The target is a SpoIIAA-like protein from Bacteroidota.

Target sequence: MLVAESNLKYELEDVYILSTGVFYFFEDFIISEINEGVHFNWEAAQDIIELALNHYGSGSKISYISNRIHSYSIEAQDWLKFFKQRHTLRSFAVVTYSKSGLINVMMEKIFFKSKIKTFENLYDAAAWVSTHKPTIRDKSMVS

Starting minibinder sequence: SNDVITEESTPEQEQLFIDFARILQRVMEDAYNSPVKSTADELEDYIKREINKFESGAAIAFLYEPYDYFRDEIRDVLVELVNQ

Folding the sequences together gives this model.
Amino acid sequence: MLVAESNLKYELEDVYILSTGVFYFFEDFIISEINEGVHFNWEAAQDIIELALNHYGSGSKISYISNRIHSYSIEAQDWLKFFKQRHTLRSFAVVTYSKSGLINVMMEKIFFKSKIKTFENLYDAAAWVSTHKPTIRDKSMVS
Amino acid sequence: SNDVITEESTPEQEQLFIDFARILQRVMEDAYNSPVKSTADELEDYIKREINKFESGAAIAFLYEPYDYFRDEIRDVLVELVNQ
């Protein structure tokens, strides 16, 4: 399901249409829809990082949802670069629509470990990033 | 839990981690595309054989850390890929 065809469109703060795809900015998360056949690399990611810094401010932690409506590729070495920046994201969700998409997500999970969660629909991913905020626990509590 | 790749990882360890990811990708793509489906157990054995081809015991030991950490998730993907 496209963001533009979803009820999430009523919560949008901004939309950026780039050569690589469409990027939907919400209160504290971004949804990307990368174009078919794009080779998404670190340089393209830096363009989005700059837009996010302008919109959310430096020091803000936001979540990211990759809505994989289309097939695109990322090289393993670029995933290592993304991994080295892993602390800049609060959470990372992926929405996949095919079995071959599970292979790509598994490659990504190798670099990001348990910080990536996969979903089969956009609403479940959006709910997860909105409710999966770090819980502040009482430090005096013993379990 | 410890990350497999840290700020203290050497370039050699980073390349081994990339090589591990490429092994998984190849095995999973072959499993998905094959008209004759292997079992998830056979595919795990294939992954282990590819890891064991590395030249040093230190490299093999390093590669088994992410394999062991992700084993259940790798197996879940392999099962899904071999089902029609």

All structures and changes in binding described here are computed predictions, and none has been measured.

The first step, p.Tyr67Phe, removes the hydroxyl from a residue in binder helix 3 that has no stable contact with the target. The substitution is predicted to be neutral. Phenylalanine makes no stable contact either, which probably explains the indifference, and the starting design remains the current lead.

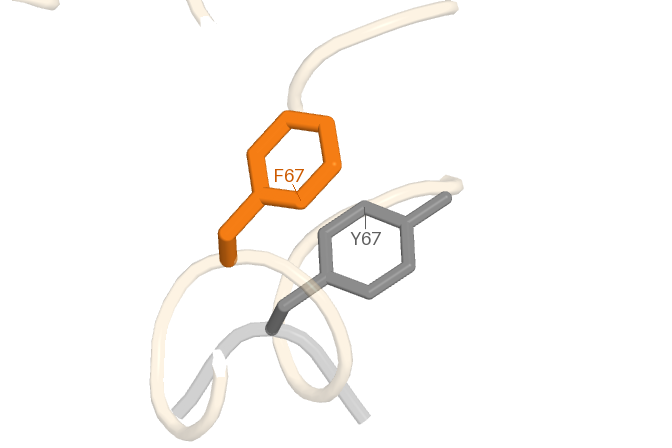
The p.Tyr67Phe site, with the old side chain in gray and the new one in orange; target residues, blue in close-ups, are too distant to appear here. Only one of the repeated predictions is pictured each time, with dashes for its possible hydrogen bonds; the text goes by what most predictions agree on, which may be fewer bonds.

In binder helix 1, p.Met28Trp replaces a methionine resting against target Ile103 and Met106. This variant scores below the current lead and is dropped. The binder moves, and the tryptophan meets a different patch, target Gly37, His39, Tyr72 and Ser73, with a hydrogen bond to Ser71. The binder's N-terminal loop loses its contacts with target Phe83, Arg86 and Lys113. The indole may be too bulky for the methionine's place.

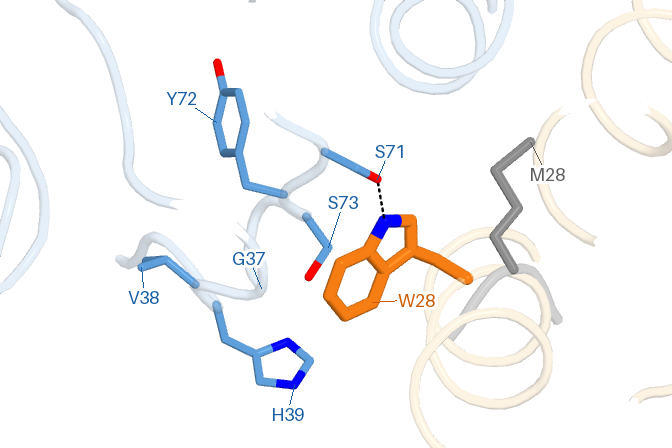
The p.Met28Trp site near target Gly37, His39, Ser71, Tyr72 and Ser73, with the old binder superimposed on the new pose.

Further along that helix, p.Tyr32Phe alters a ring lying against target Ser100. No appreciable change in affinity is expected, so tyrosine stays. Phenylalanine keeps the Ser100 contact, suggesting that the hydroxyl contributes little.

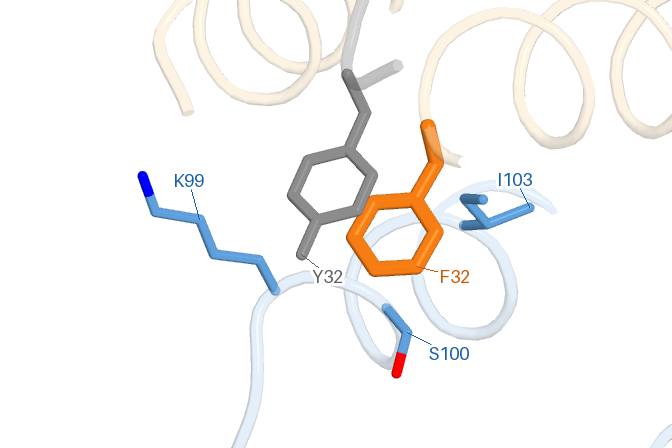
The p.Tyr32Phe site beside target Lys99, Ser100 and Ile103.

Next, p.Glu14Gln removes the charge from a helix 1 residue that touches target Leu80 and forms a salt bridge with target Lys84. The variant scores level with the current lead and is not adopted. Glutamine still touches Leu80 but lacks the salt bridge. That ion pair seems to offer little net benefit, as is common where water competes for charged groups.

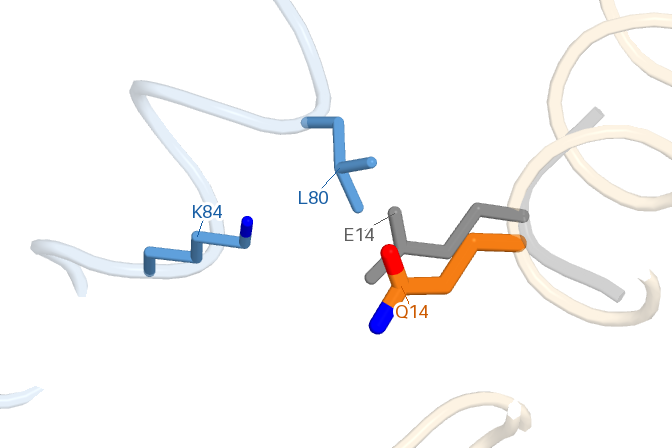
The p.Glu14Gln site with target Leu80 and Lys84.

With p.Met28Leu, a branched side chain replaces the flexible methionine that contacts target Ile103 and Met106. The substitution is predicted to be beneficial, and the variant becomes the current lead. Leucine keeps both partners. Elsewhere, binder Ile5 reaches target Leu80 and binder Glu80 pairs with target Lys99, while binder Val77 leaves target Met106. Leucine plausibly fills the same hydrophobic space with less conformational freedom to lose on binding.

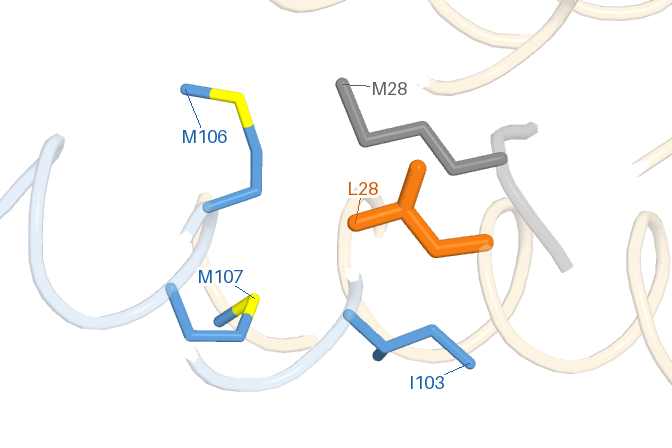
The p.Met28Leu site with target Ile103, Met106 and Met107.

The following step combines p.Glu7Asp, at a loop position without a lasting target contact, and p.Tyr69Trp, at a helix 3 residue lying against target Lys113. Together they are expected to reduce affinity, and neither is kept. Binder Asp7 only grazes target Lys84, and Trp69 stays against target Lys113. The binder also repositions, its Phe17 trading target Ile110 for Leu80 and Phe83. The larger ring could drive this movement, but the two effects cannot be separated.

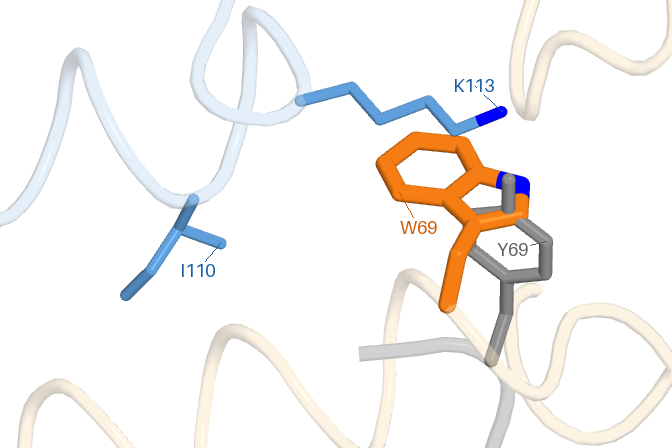
The p.Tyr69Trp site near target Ile110 and Lys113, with the old binder overlaid on the new pose.

Another pair is p.Leu24Pro with p.Phe70Trp. Binder Leu24, in helix 1, contacts target Met107 and Ile110, while binder Phe70, in helix 3, sits among target Met106, Lys109, Ile110 and Lys113. The combination is predicted to be strongly deleterious and is discarded. The binder can no longer be placed reliably, so its new contacts are unknown. Proline lacks the amide hydrogen needed for helical hydrogen bonding, and tryptophan may crowd its neighbours; either could be responsible.

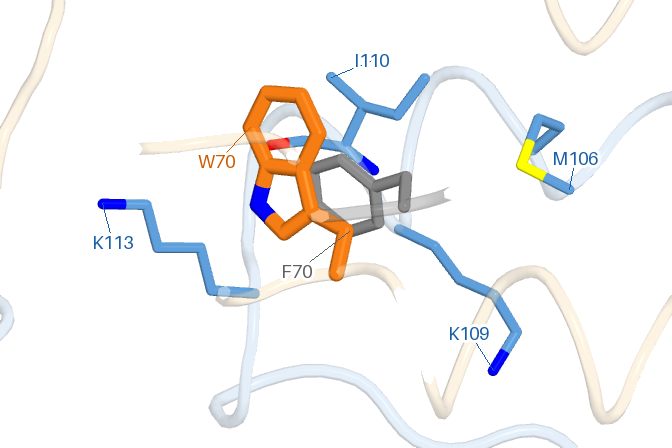
The p.Phe70Trp site with target Met106, Lys109, Ile110 and Lys113.

Within helix 1, p.Glu14Met replaces the glutamate that meets target Leu80 and Lys84, and p.Tyr32Leu replaces a ring now touching target Lys99 and Ser100. The pair is predicted to diminish binding and is set aside. Methionine retains Leu80 without the salt bridge, and leucine adds target Ile103 to the tyrosine's partners. However, binder Asp3 and Ile5 lose target Phe83 and Leu80, respectively. A looser N-terminal loop may account for the decline, which cannot be assigned to either substitution alone.

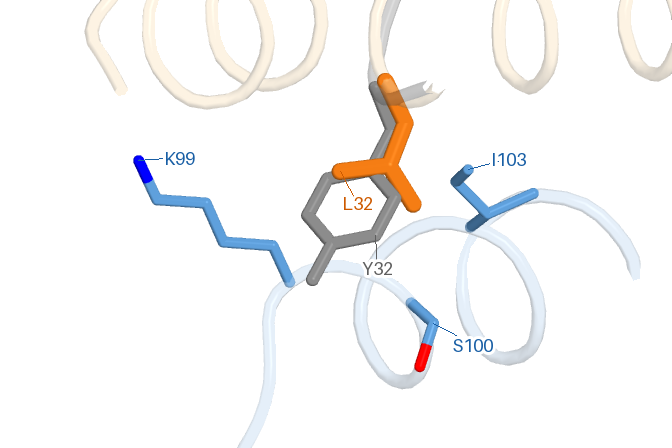
The p.Tyr32Leu site near target Lys99, Ser100 and Ile103, with the old binder superimposed on the new pose.

The next step joins p.Asp3Glu to p.Leu24Arg. In the binder's loop, Asp3 touches target Phe83 and forms salt bridges with target Arg86 and Lys115; binder Leu24 lies on target Met107 and Ile110. This variant scores far below the current lead and is rejected. No dependable arrangement of the complex emerges. Burying arginine's charge against nonpolar residues is a likelier cause than lengthening an acidic side chain, although position 24 is not tested by itself.

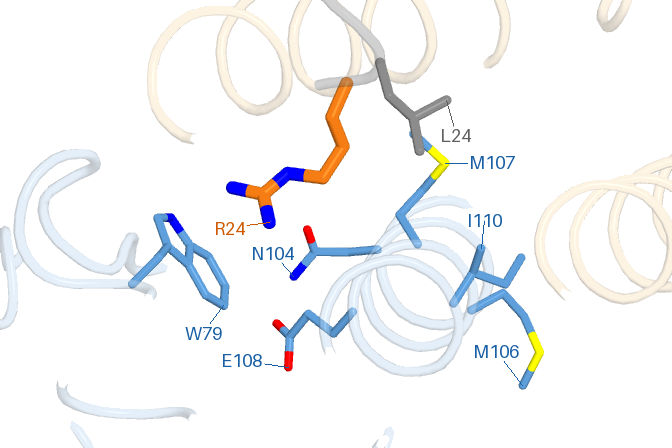
The p.Leu24Arg site among target residues including Trp79, Met106, Met107 and Ile110.

In helix 2, p.Tyr46Arg changes a residue with no persistent target contact, while the accompanying p.Tyr69Gln removes the ring beside target Lys113. The two are predicted to be harmless, though without a gain they are not carried forward. Binder Arg46 finds no regular partner, and Gln69 only brushes target Lys113. In this pose, the ring at binder position 69 appears dispensable.

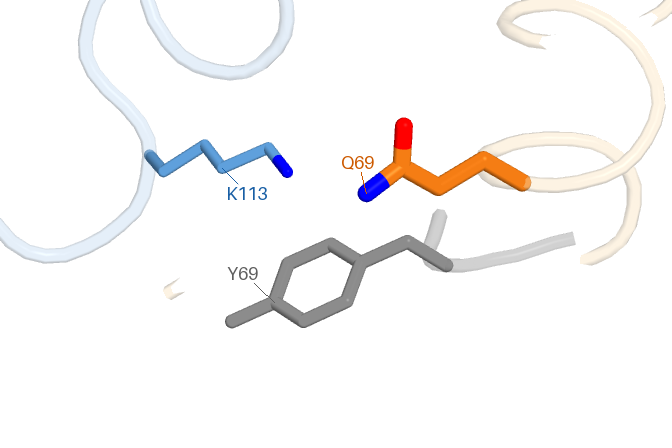
The p.Tyr69Gln site beside target Lys113.

The substitution p.Glu29Ser shortens a helix 1 side chain that leans on target Ile103. Predicted binding is essentially unchanged, and the current lead stands. Serine scarcely reaches Ile103, implying that neither this contact nor the glutamate's charge matters much.

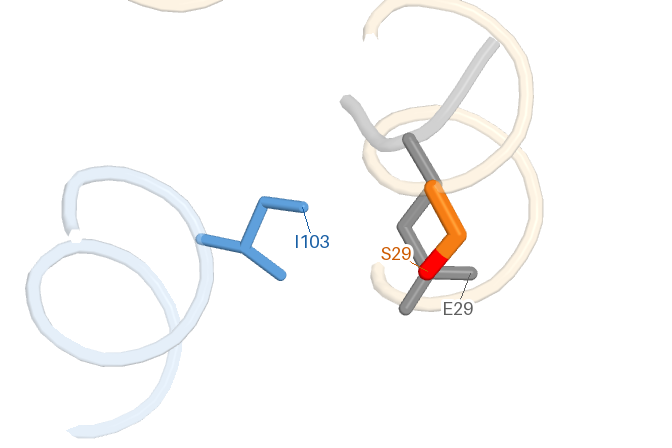
The p.Glu29Ser site beside target Ile103.

Near the end of binder helix 3, p.Glu80Gln neutralizes a residue that pairs with target Lys99 and touches target Leu102. The change is predicted to be neutral and is not retained. Glutamine preserves the Leu102 contact without the salt bridge, and binder Tyr32 gains target Ile103. Here too, an ion pair seems to be worth little.

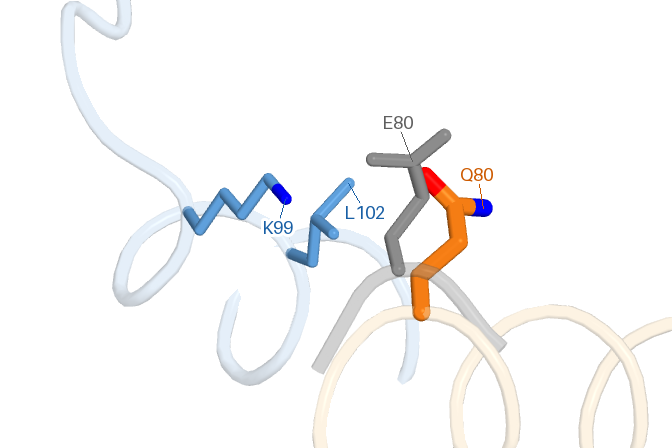
The p.Glu80Gln site with target Lys99 and Leu102.

Then p.Asn2Asp is combined with p.Glu14Leu. Binder Asn2, in the N-terminal loop, has a backbone hydrogen bond to target Lys113, and binder Glu14 contacts target Leu80 and pairs with Lys84. These substitutions are expected to enhance affinity greatly, and both enter the current lead. Asp2 has no stable target contact, and Leu14 lies on target Leu80. The binder settles into a new pose in which its Val4, Ile5 and Phe17 gain target Phe83, Lys84 and Leu80, respectively. In exchange, binder Phe17 and Phe20 leave target Ile110, and binder Arg22 loses its hydrogen bond to target Gln77. A hydrophobic cluster around target Leu80 and Phe83 plausibly outweighs these losses, though this step alone cannot apportion the credit.

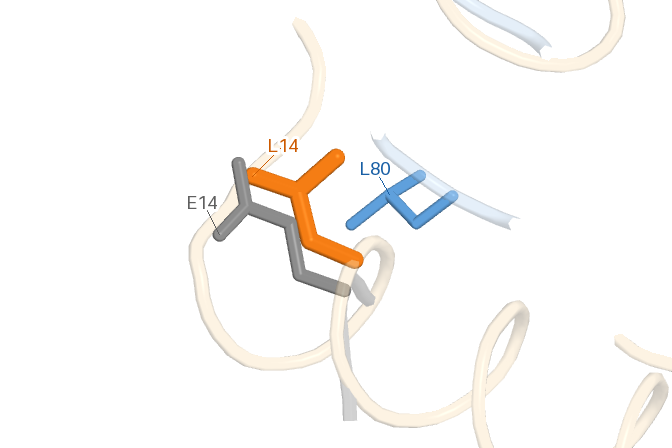
The p.Glu14Leu site beside target Leu80, with the old binder overlaid on the new pose.

On this background, p.Tyr69Trp is made alone. The tyrosine now touches target Phe83 and Lys113, with a backbone hydrogen bond to the latter. The substitution is predicted to be very harmful, so tyrosine remains. Tryptophan still rests on Lys113 but loses Phe83 and the hydrogen bond, and the contacts just gained by binder Val4, Ile5 and Phe17 disappear. The larger ring probably cannot fit beside target Phe83 without disturbing the cluster.

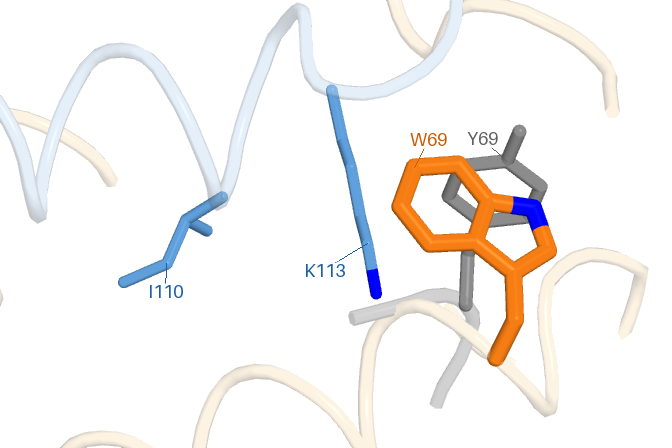
The p.Tyr69Trp site with target Ile110 and Lys113, the old binder being superimposed on the new pose.

With p.Leu14Glu, the leucine on target Leu80 reverts to glutamate while binder Asp2 stays. The variant scores far below the current lead and is dropped. The glutamate touches Leu80 and restores the salt bridge to target Lys84, yet the binder shifts and its Val4, Ile5 and Phe17 lose their recently acquired contacts. Because only position 14 changes, this points to leucine as the main source of the earlier gain. Glutamine was neutral there, and methionine belonged to an unfavourable pair, so leucine's branched, nonpolar shape probably matters beyond the removal of charge.

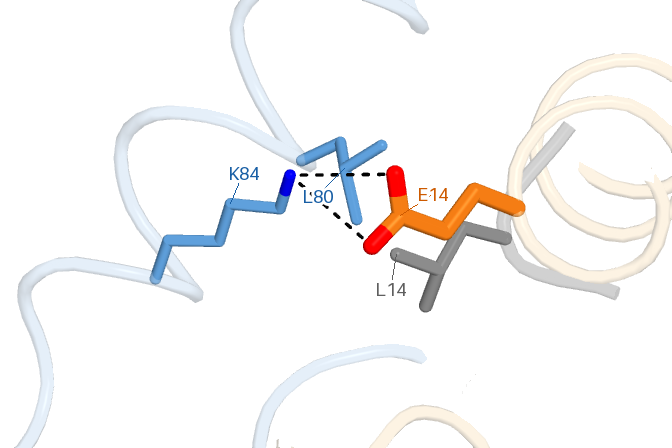
The p.Leu14Glu site near target Leu80 and Lys84, with the old binder overlaid on the new pose.

Two binder glutamates change together in p.Glu29Tyr and p.Glu73Leu. The first touches target Ile103; the second, in helix 3, contacts target Ile110 and forms a salt bridge with target Lys113. A large reduction in affinity is expected, and both glutamates are kept. The tyrosine hardly meets Ile103, while the leucine touches Ile110 and Lys113 but cannot pair with the charge. The same contacts of binder Val4, Ile5 and Phe17 are lost again. This salt bridge may help hold the pose, although the bulky tyrosine could also be at fault.

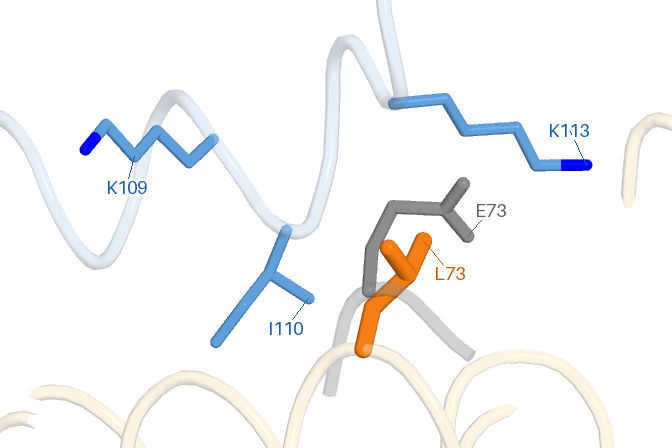
The p.Glu73Leu site with target Lys109, Ile110 and Lys113.

Back in helix 1, p.Leu28Phe puts an aromatic ring where leucine meets target Ile103, Met106 and Met107. It scores about the same as the current lead, which keeps leucine. Phenylalanine holds those partners and adds target Ile110, but binder Glu80 and Gln84 lose target Met106 and Lys99, respectively. The gains and losses may cancel. A single ring thus seems to fit here, whereas tryptophan, tried in the starting design, apparently did not.

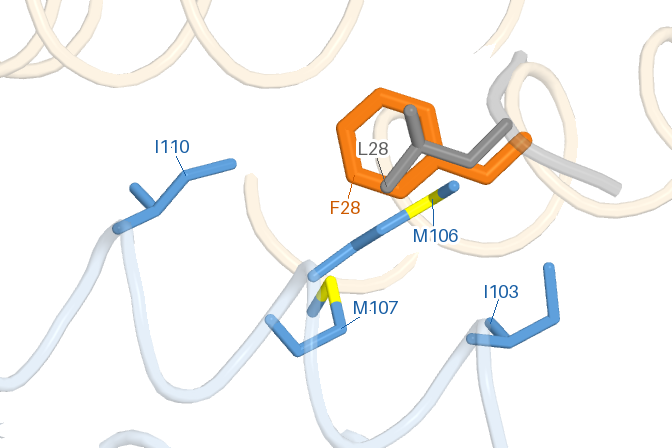
The p.Leu28Phe site with target Ile103, Met106, Met107 and Ile110.

In another step, p.Leu14Glu replaces the leucine on target Leu80, and p.Glu65Lys reverses the charge of a helix 3 residue with no regular target partner. The combination is predicted to diminish binding sharply and is not adopted. Binder Lys65 likewise finds no partner, while Glu14 touches target Leu80 and pairs with Lys84. The binder moves and the cluster loosens as it did with p.Leu14Glu alone, so losing the leucine is probably explanation enough.

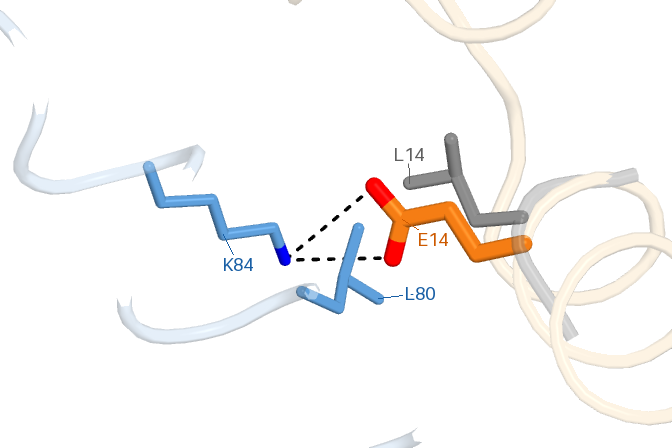
The p.Leu14Glu site with target Leu80 and Lys84, the old binder being superimposed on the new pose.

The best design overall carries p.Asn2Asp, p.Glu14Leu and p.Met28Leu. It scores far above the starting design, and its interface is predicted with confidence.

Final sequence: SDDVITEESTPEQLQLFIDFARILQRVLEDAYNSPVKSTADELEDYIKREINKFESGAAIAFLYEPYDYFRDEIRDVLVELVNQ

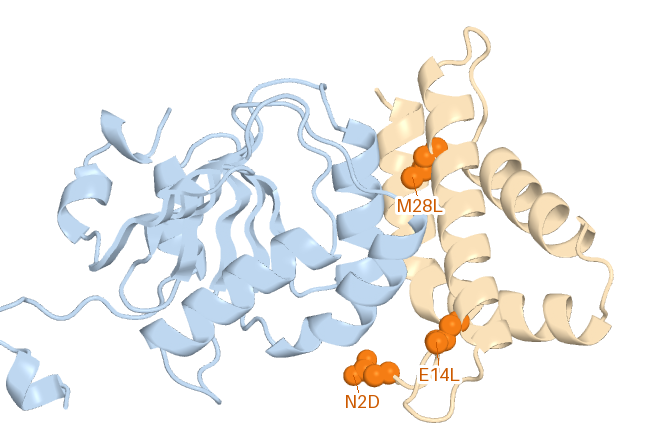
The whole final complex, with the target in pale blue, the binder in pale orange and the side chains that differ from the start as orange spheres.

Against this target, the predictions favor a binder that covers two hydrophobic helical patches with closely fitting side chains. At target Leu80 and Phe83, they favor leucine at binder position 14, supported by Val4, Ile5, Phe17 and Tyr69. Along target Ile103, Met106, Met107, Ile110 and Phe111, they favor leucine or phenylalanine at binder position 28 and the retention of Leu24 and Phe70, although those two were changed only in paired substitutions. Binder Glu73, opposite target Lys113, seems worth keeping on similarly indirect evidence. By contrast, the salt bridges from binder positions 14 and 80 appeared dispensable in the earlier pose, as did the hydroxyl of Tyr32 and the charge of Glu29. The predictions argue against tryptophan at binder positions 28 and 69, glutamate at 14 despite its salt bridge, and probably proline or a buried charge at 24.